User: What surface does the binder cover on this target, a DUF4240 domain-containing protein? The sequence may represent just one domain.

Target: MTTPHSDYDSTRHPDLLVWLTERQVAFERWAREAGGVDRFDFSDASLDALEDLVKESFAEPEEITAQRRSPFVQGAVWYIGETLRRRREGWAWKFEPDVTFGLLPAFYPAIPDPAYLDTPCVGAPDAKPGEHWYPLNTLRRLLATEDEFDNPIDERLVGMIEGWYDEDEEDDE

Starting minibinder, 70 residues: MSENEISYLALRYDENGNPLPPILITGVQIDADTVEVYLEEAEDPDAVISEEQEAISKEALLREFRRRAQ

Backbone model:
């Protein structure tokens, strides 16, 4: 029997593949309940609509974390990530727990389990630790009005996604 | 079209992350723990559901059937 480490590819992790299929099965119903299937066509307007729904439904990032397994949050996570993936040539969905810093990834477990059990993210094929986008964090950031320096966060969801057009920041200095 | 049947477009990607034509998969719930799946439509008439896709689809569809029953 081979070890699990030798059999896994982050784009082919079994839990990720099931999760992606669950999102696709659920999408039409999720979109209908969120305001209409035609409304959610991966456009900028749909991202604005999603942002408004999130802000109407939650007041603070911790509420999103507490509801992260709900159909609404799960669908929103997939919608944001899939929109980003579609706009970034070569990007893929991945299951990449971030263990390099000893921190839990973007999903905080409802059960205190450090195993990072459902941490879907998107990234370039050759992305390194720290270069993945975790859509749950994007949702949580929508509810944060200021950064840690008390500067306003004026960025709309559309702007957050479009800001990832550029190559990874590399410091020549 | 029955309440024990769900169809969905399975998005597919090649090894480079490029989209492939989707396939339409239908799941039929046989009982509370059992879903049978089949390929409803595909652009490629020779397309089949792989064993991996079948297992993934059955698990996802069973969870959705259970959610709808609540």
């Amino acid at each position: 029997m081979t070890t699990p480490h030798s059999d896994y590819d982050s784009t082919r992790h079994p839990d990720l593949l099931v999760w992606l299929t669950e999102r696709q099965v659920a999408f039409e119903r999720w979109a209908r309940e969120a305001g209409g299937v035609d409304r959610f066509d991966f456009s900028d307007a749909s991202l604005d609509a999603l942002e408004d729904l999130v802000k109407e439904s939650f007041a603070e990032p911790e509420e999103i974390t507490a509801q992260r397994r709900s159909p609404f949050v799960q669908g929103a996570v997939w919608y944001i990530g899939e929109t980003l993936r579609r706009r970034r040539e070569g990007w893929a969905w991945k299951f990449e727990p971030d263990v390099t810093f000893g921190l839990l990834p973007a999903f905080y477990p409802a059960i205190p389990d450090p195993a990072y059990l459902d941490t879907p993210c998107v990234g370039a094929p050759d992305a390194k630790p720290g270069e993945h986008w975790y859509p749950l964090n994007t949702l949580r950031r929508l509810l944060a009005t200021e950064d840690e320096f008390d500067n306003p966060i004026d960025e709309r969801l559309v702007g957050m996604i479009e800001g990832w057009y550029d190559e990874d920041e590399e410091d020549d200095e | 079209m029955s309440e024990n049947e769900i169809s969905y477009l399975a998005l597919r990607y090649d090894e480079n992350g490029n989209p492939l034509p989707p396939i339409l998969i239908t799941g039929v719930q046989i009982d509370a723990d059992t879903v049978e799946v089949y390929l409803e439509e595909a652009e490629d008439p020779d397309a089949v559901i792989s064993e991996e896709q079948e297992a993934i689809s059955k698990e996802a569809l069973l969870r959705e059937f259970r959610r709808r029953a609540q």

Advisor: The site is mostly helical, bordered by a short stretch of strand and some loops, and it mixes nonpolar, polar and charged side chains. All structures and binding outcomes here are computed predictions, with no experimental measurement behind them. The starting design has no reliably placed position on the target.

User: What does A10R do, in the binder's first strand?

Advisor: Computed binding goes down. Neither the small alanine nor the long, positive arginine yields a reliable pose, so contacts cannot explain the drop.

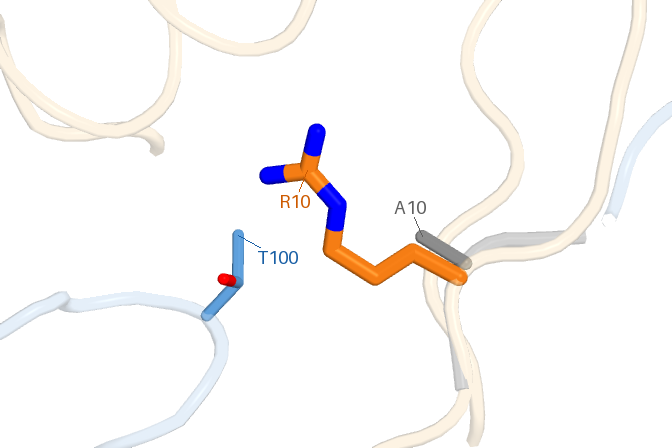
A10R near target Thr100, with the old binder laid onto the new pose; close-ups show the old side chain gray, the new one orange and target residues blue. Here and below, any dashes link polar atoms that lie close in one sampled model; the discussion ignores those that don't recur across predictions.

User: And A10E/R63E, in that strand and the helix?

Advisor: This candidate also lowers computed binding. It makes both positions acidic, but the binder's placement stays uncertain. The starting sequence remains the best design so far.

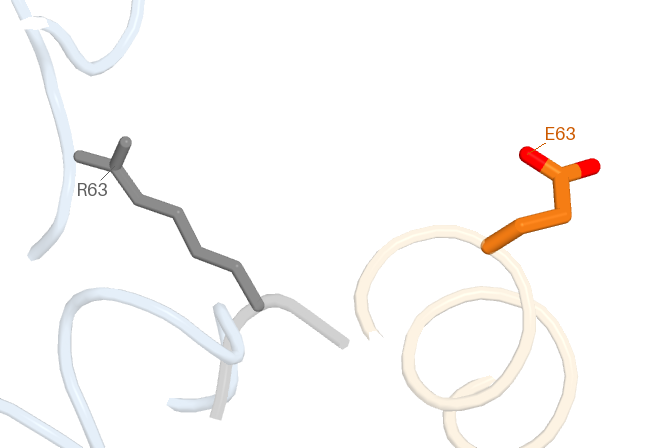
R63E, with the old binder laid onto the new pose and no target residue close enough to draw.

User: What about A60V, in the helix?

Advisor: Computed binding goes up sharply, and a confident pose appears. Binder Val60 rests against target Thr21, Glu22 and Val25. Its two extra methyl groups probably cover a patch on the target helix that alanine is too small to fill. This becomes the best design so far.

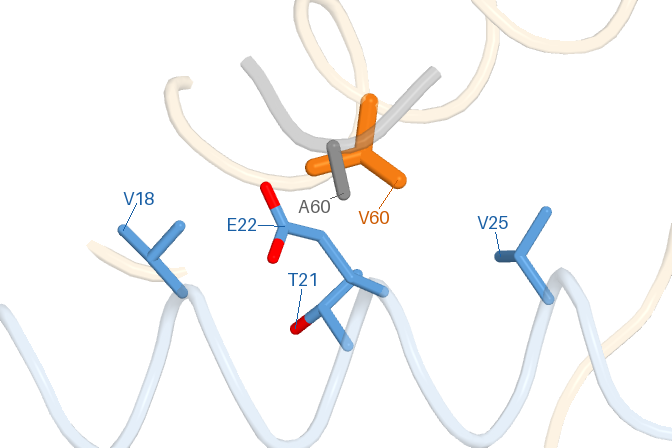
A60V with target Val18, Thr21, Glu22 and Val25.

User: How does L24Y fare, in the second strand?

Advisor: Down goes computed binding, so leucine stays. Neither side chain makes lasting contact with the target, yet binder Leu9 loses its backbone hydrogen bond to target Gln24. The bulkier ring may disturb how the binder's strands sit.

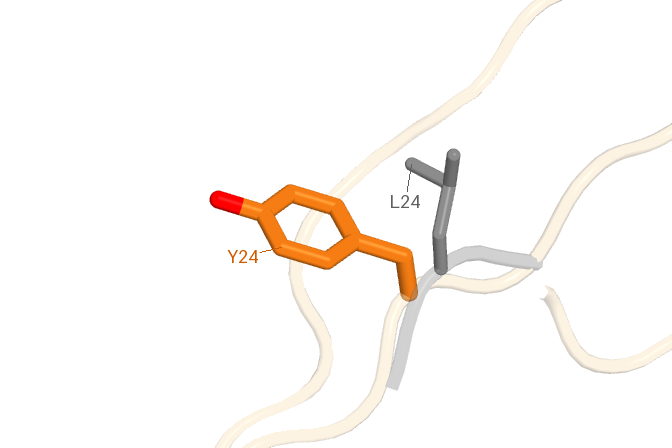
L24Y, with no target residue close enough to draw.

User: What happens with the loop mutations L11Y/R12Q/V48E?

Advisor: Computed binding rises, and all three carry forward. Binder Leu11 touches only target Arg85, whereas Tyr11 lies against Leu20, Gln24, Glu82, Arg85 and Trp93 and hydrogen-bonds to Glu82. A broad ring with a polar tip suits such mixed surroundings. Binder positions 12 and 48 have no stable target contact before or after, so tyrosine is the likely contributor, though it is not tested alone.

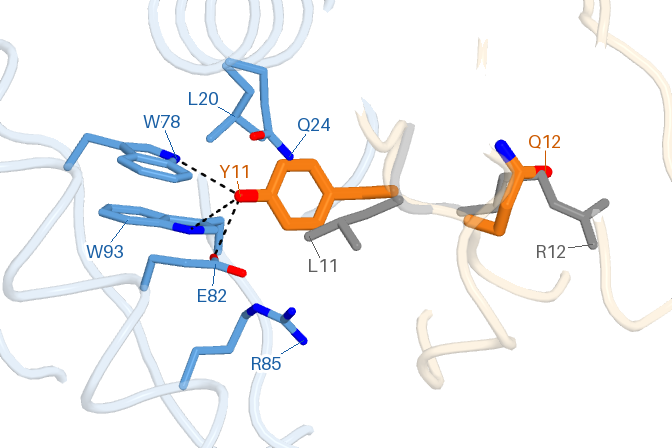
L11Y and R12Q with target Leu20, Gln24, Trp78, Glu82, Arg85 and Trp93.

User: And Y8F/E64L, in the first strand and the helix?

Advisor: Computed binding falls steeply, and the pose becomes unreliable. In the best design so far, binder Tyr8 lies on target Thr21, Gln24 and Val25, while binder Glu64 touches Val25 and forms a salt bridge with Arg29. Phenylalanine keeps the ring without its hydroxyl, and leucine cannot pair with a charge. This candidate cannot separate the two effects.

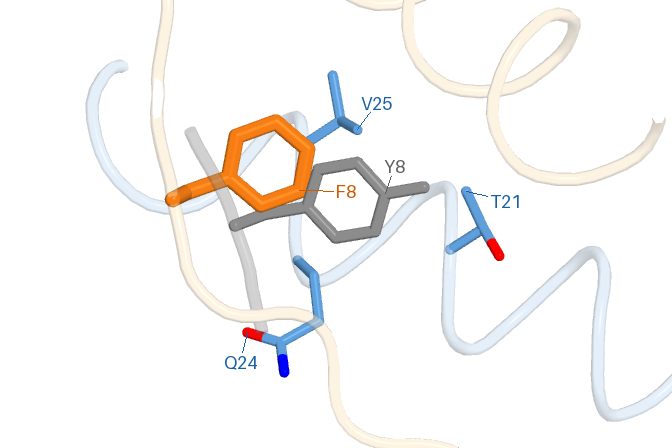
Y8F with target Thr21, Gln24 and Val25, the variant laid onto the earlier design's pose.

User: What about Y13F/E64L?

Advisor: Again there is a large drop in computed binding, with no dependable pose. Before the change, Tyr13 in a binder loop contacts target Thr11 and Ala92 and makes a backbone hydrogen bond to Arg12. Both failures share E64L, which suggests that losing the acid near target Arg29 is costly, although each also removes a tyrosine hydroxyl.

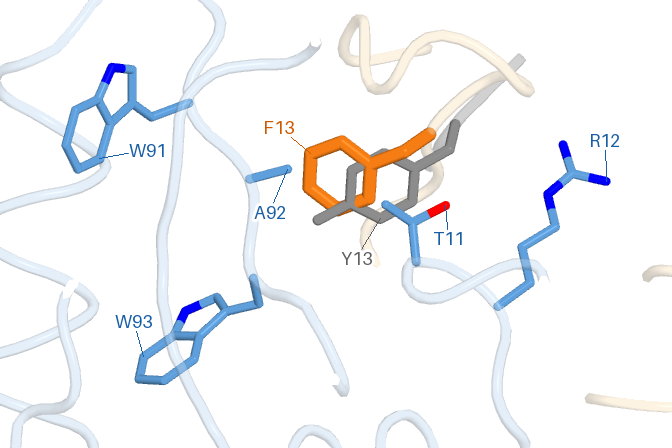
Y13F with target Thr11, Arg12, Trp91, Ala92 and Trp93.

User: How does the helix take E51T/Q53D/S57E?

Advisor: Computed binding goes down a long way, and the placement turns uncertain. Beforehand, binder Gln53 hydrogen-bonds to target Thr21, Ser57 grazes that same threonine, and Glu51 has no regular partner. Aspartate is shorter than glutamine and may miss the bond, while glutamate may crowd the space serine occupies. No single mutation can be blamed.

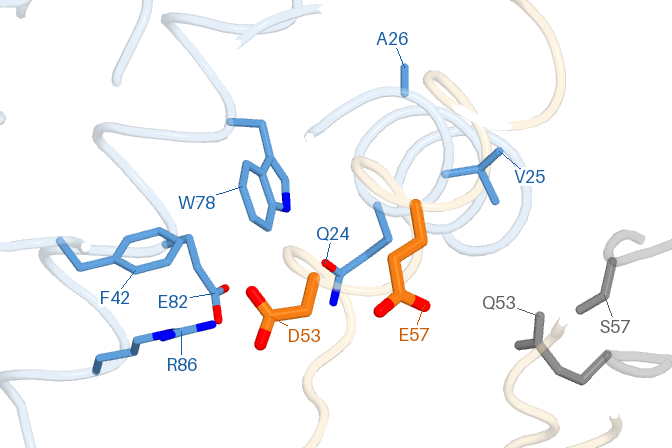
Q53D and S57E with target residues including Gln24, Val25, Trp78, Glu82 and Arg86, the variant laid onto the earlier design's pose.

User: What comes of Y13I/Q53L?

Advisor: A large fall in computed binding. Binder Ile13 still touches target Thr11, but the Ala92 contact and the backbone bond to Arg12 disappear. Binder Leu53, lacking an amide, only brushes Thr21 where glutamine makes a hydrogen bond. Binder Tyr11 also stops packing against target Glu82. These nonpolar replacements seem to loosen the interface in several places, so neither is kept.

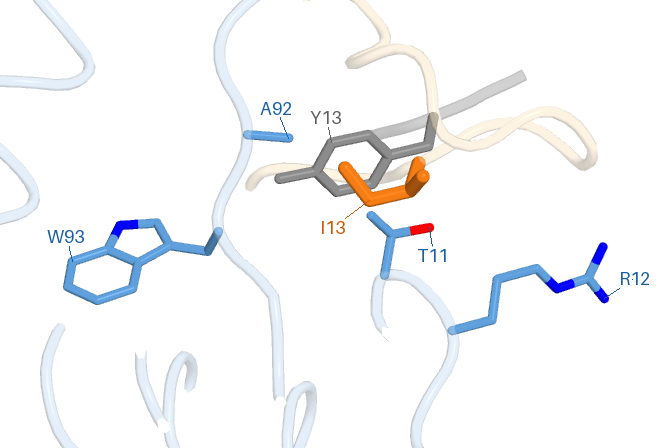
Y13I with target Thr11, Arg12, Ala92 and Trp93.

User: And Y8F/R66K?

Advisor: Computed binding goes up, making this the best design so far. Binder Phe8 covers target Thr21, Gln24 and Val25 just as tyrosine does, and helix position 66 stays off the target with either side chain. Binder Arg68 even loses a salt bridge to target Glu28, so the contacts do not explain the gain. Since Phe8 is tolerated here, E64L looks more likely to account for the earlier collapse.

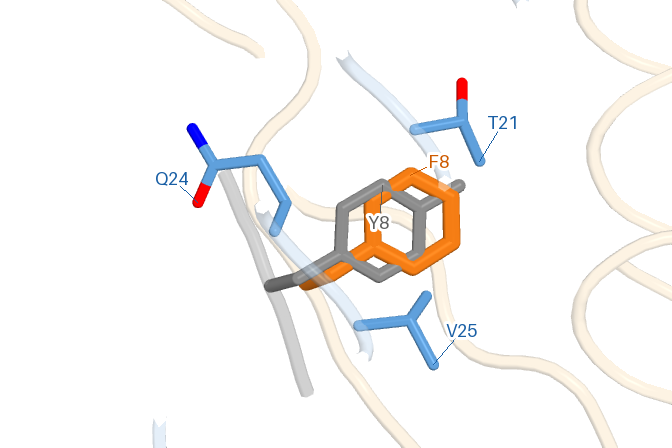
Y8F with target Thr21, Gln24 and Val25.

User: What does F8Y/Q29L/E59Q do?

Advisor: It brings computed binding down. The binder's ring at position 8 keeps its partners, and neither position 29, in the second strand, nor 59, in the helix, engages the target. Elsewhere, binder Tyr11 gains packing on target Trp78 but loses the hydrogen bonds it now makes to Trp78 and Gln24. Binder Leu9 loses its backbone bond to Gln24 too. Those polar losses may outweigh the added packing.

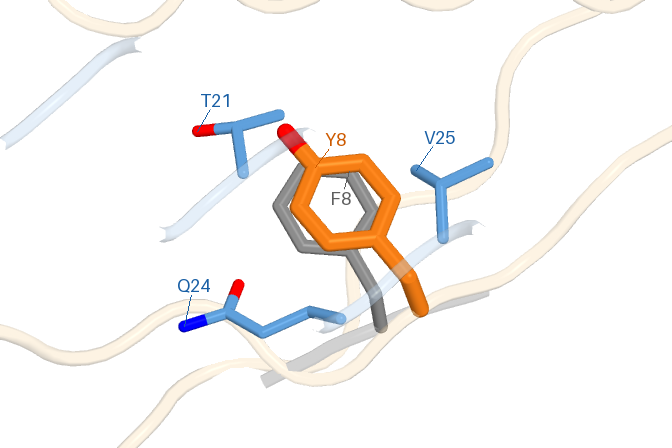
F8Y with target Thr21, Gln24 and Val25.

User: What about E3D/F8Y?

Advisor: Computed binding is lower with this pair. Binder position 3, in a loop, makes no persistent target contact with either acid, and Tyr8 touches the same residues as Phe8. The contacts leave the decline unexplained.

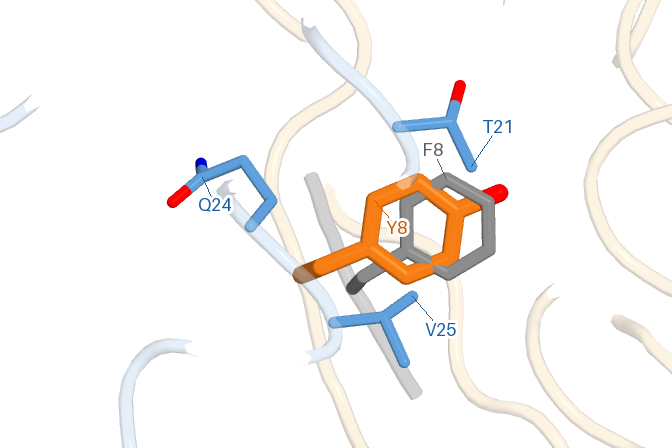
F8Y beside target Thr21, Gln24 and Val25.

User: And N16V alone, in a loop?

Advisor: Computed binding drops. Neither asparagine nor valine holds a target contact there, though the branched valine might suit the loop's shape less well. The salt bridge from binder Arg68 to target Glu28 returns, so that bridge is evidently no guarantee of improvement.

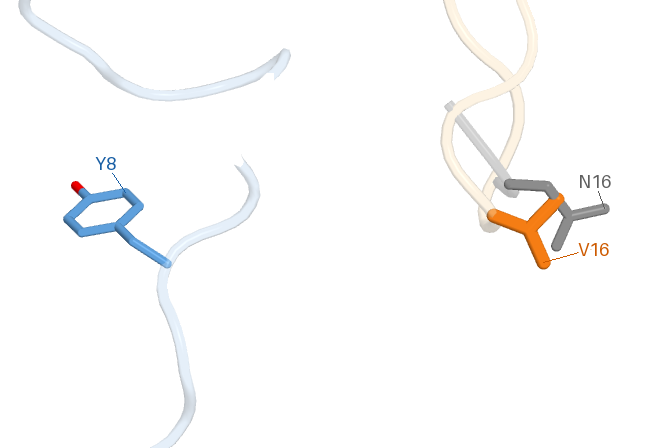
N16V with target Tyr8.

User: How does F8Y/L39I fare?

Advisor: Computed binding goes down. Binder position 39, in the third strand, is off the interface either way, and position 8 keeps its contacts, but binder Tyr11 loses its hydrogen bond to target Gln24. Every candidate restoring Tyr8 so far does worse, hinting that phenylalanine fits better, although another mutation always comes with it.

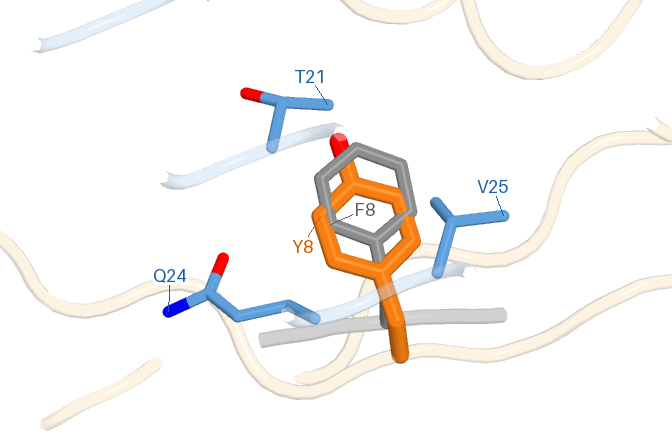
F8Y against target Thr21, Gln24 and Val25.

User: What happens with Q29L/E41P, in the second and third strands?

Advisor: Computed binding plunges. Neither position has a lasting target contact before or after, yet binder Tyr11 loses its packing on target Leu20 and Gln24, along with its hydrogen bond to Gln24. Proline lacks the backbone NH used in strand pairing, so it may distort the sheet and shift Tyr11.

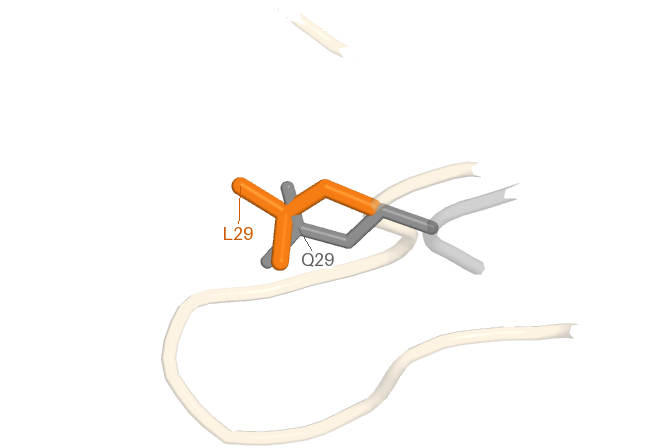
Q29L, with no target residue close enough to draw.

User: And F8Y/E41P/E59Q?

Advisor: Here too computed binding goes down heavily. Position 8 retains its partners and positions 41 and 59 remain off the target, while binder Tyr11 loses the same contacts with target Leu20 and Gln24. E41P is the shared mutation, and the companions from both candidates cause a smaller drop together in F8Y/Q29L/E59Q. That points to the proline.

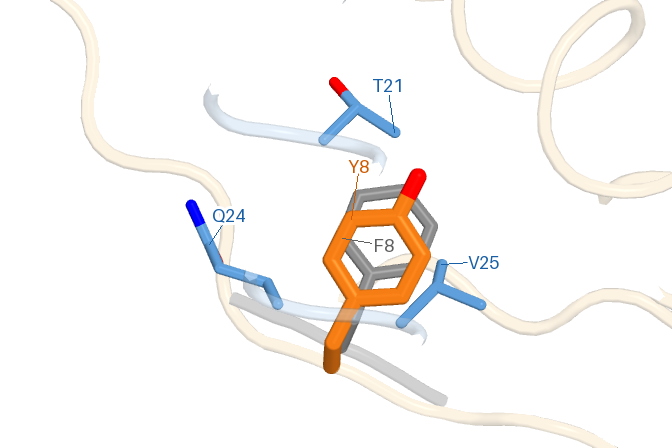
F8Y alongside target Thr21, Gln24 and Val25.

User: Which design is best overall?

Advisor: The one carrying Y8F/L11Y/R12Q/V48E/A60V/R66K. Its computed binding is far above that of the starting design, and its interface is confidently predicted.

Final sequence: MSENEISFLAYQYDENGNPLPPILITGVQIDADTVEVYLEEAEDPDAEISEEQEAISKEVLLREFKRRAQ

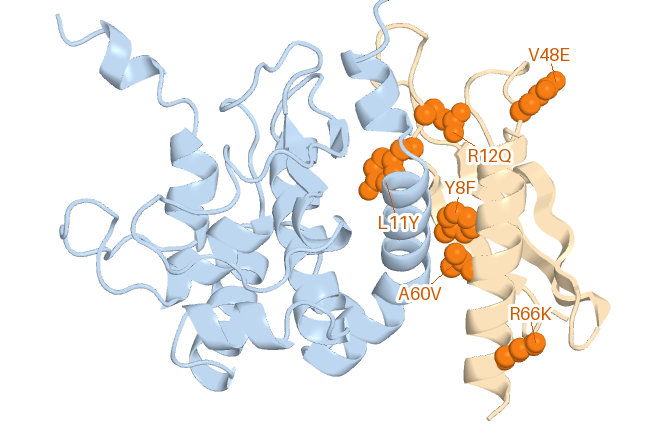
The whole final complex, with the target pale blue, the binder pale orange and side chains that differ from the start as orange spheres.

User: What does this target want from a binder?

Advisor: The predictions favor nonpolar cover for the target helix around Thr21 and Val25. Binder Val60 has the clearest support, and it is joined by Ile56, Leu61 and an aromatic ring at position 8, probably best as phenylalanine. They also favor tyrosine at binder position 11, packing among target Leu20, Arg85 and Trp93 while hydrogen-bonding to Gln24, Trp78 and Glu82.

Around that core, the favored design has backbone bonds from binder Leu9 to target Gln24 and from binder Tyr13 and Asp14 to target Arg12. Binder Gln53 offers an amide to target Thr21, and binder Arg63 pairs with target Glu22. Glutamate at binder position 64 seems worth keeping, although in the final pose it only packs on target Val25.

The predictions argue against replacing binder Gln53, Tyr13 or Glu64 with the residues tried, and against proline at strand position 41, though all of that evidence comes from combined mutations. They also disfavor L24Y and N16V, so even positions away from the target need side chains that suit the binder's own fold.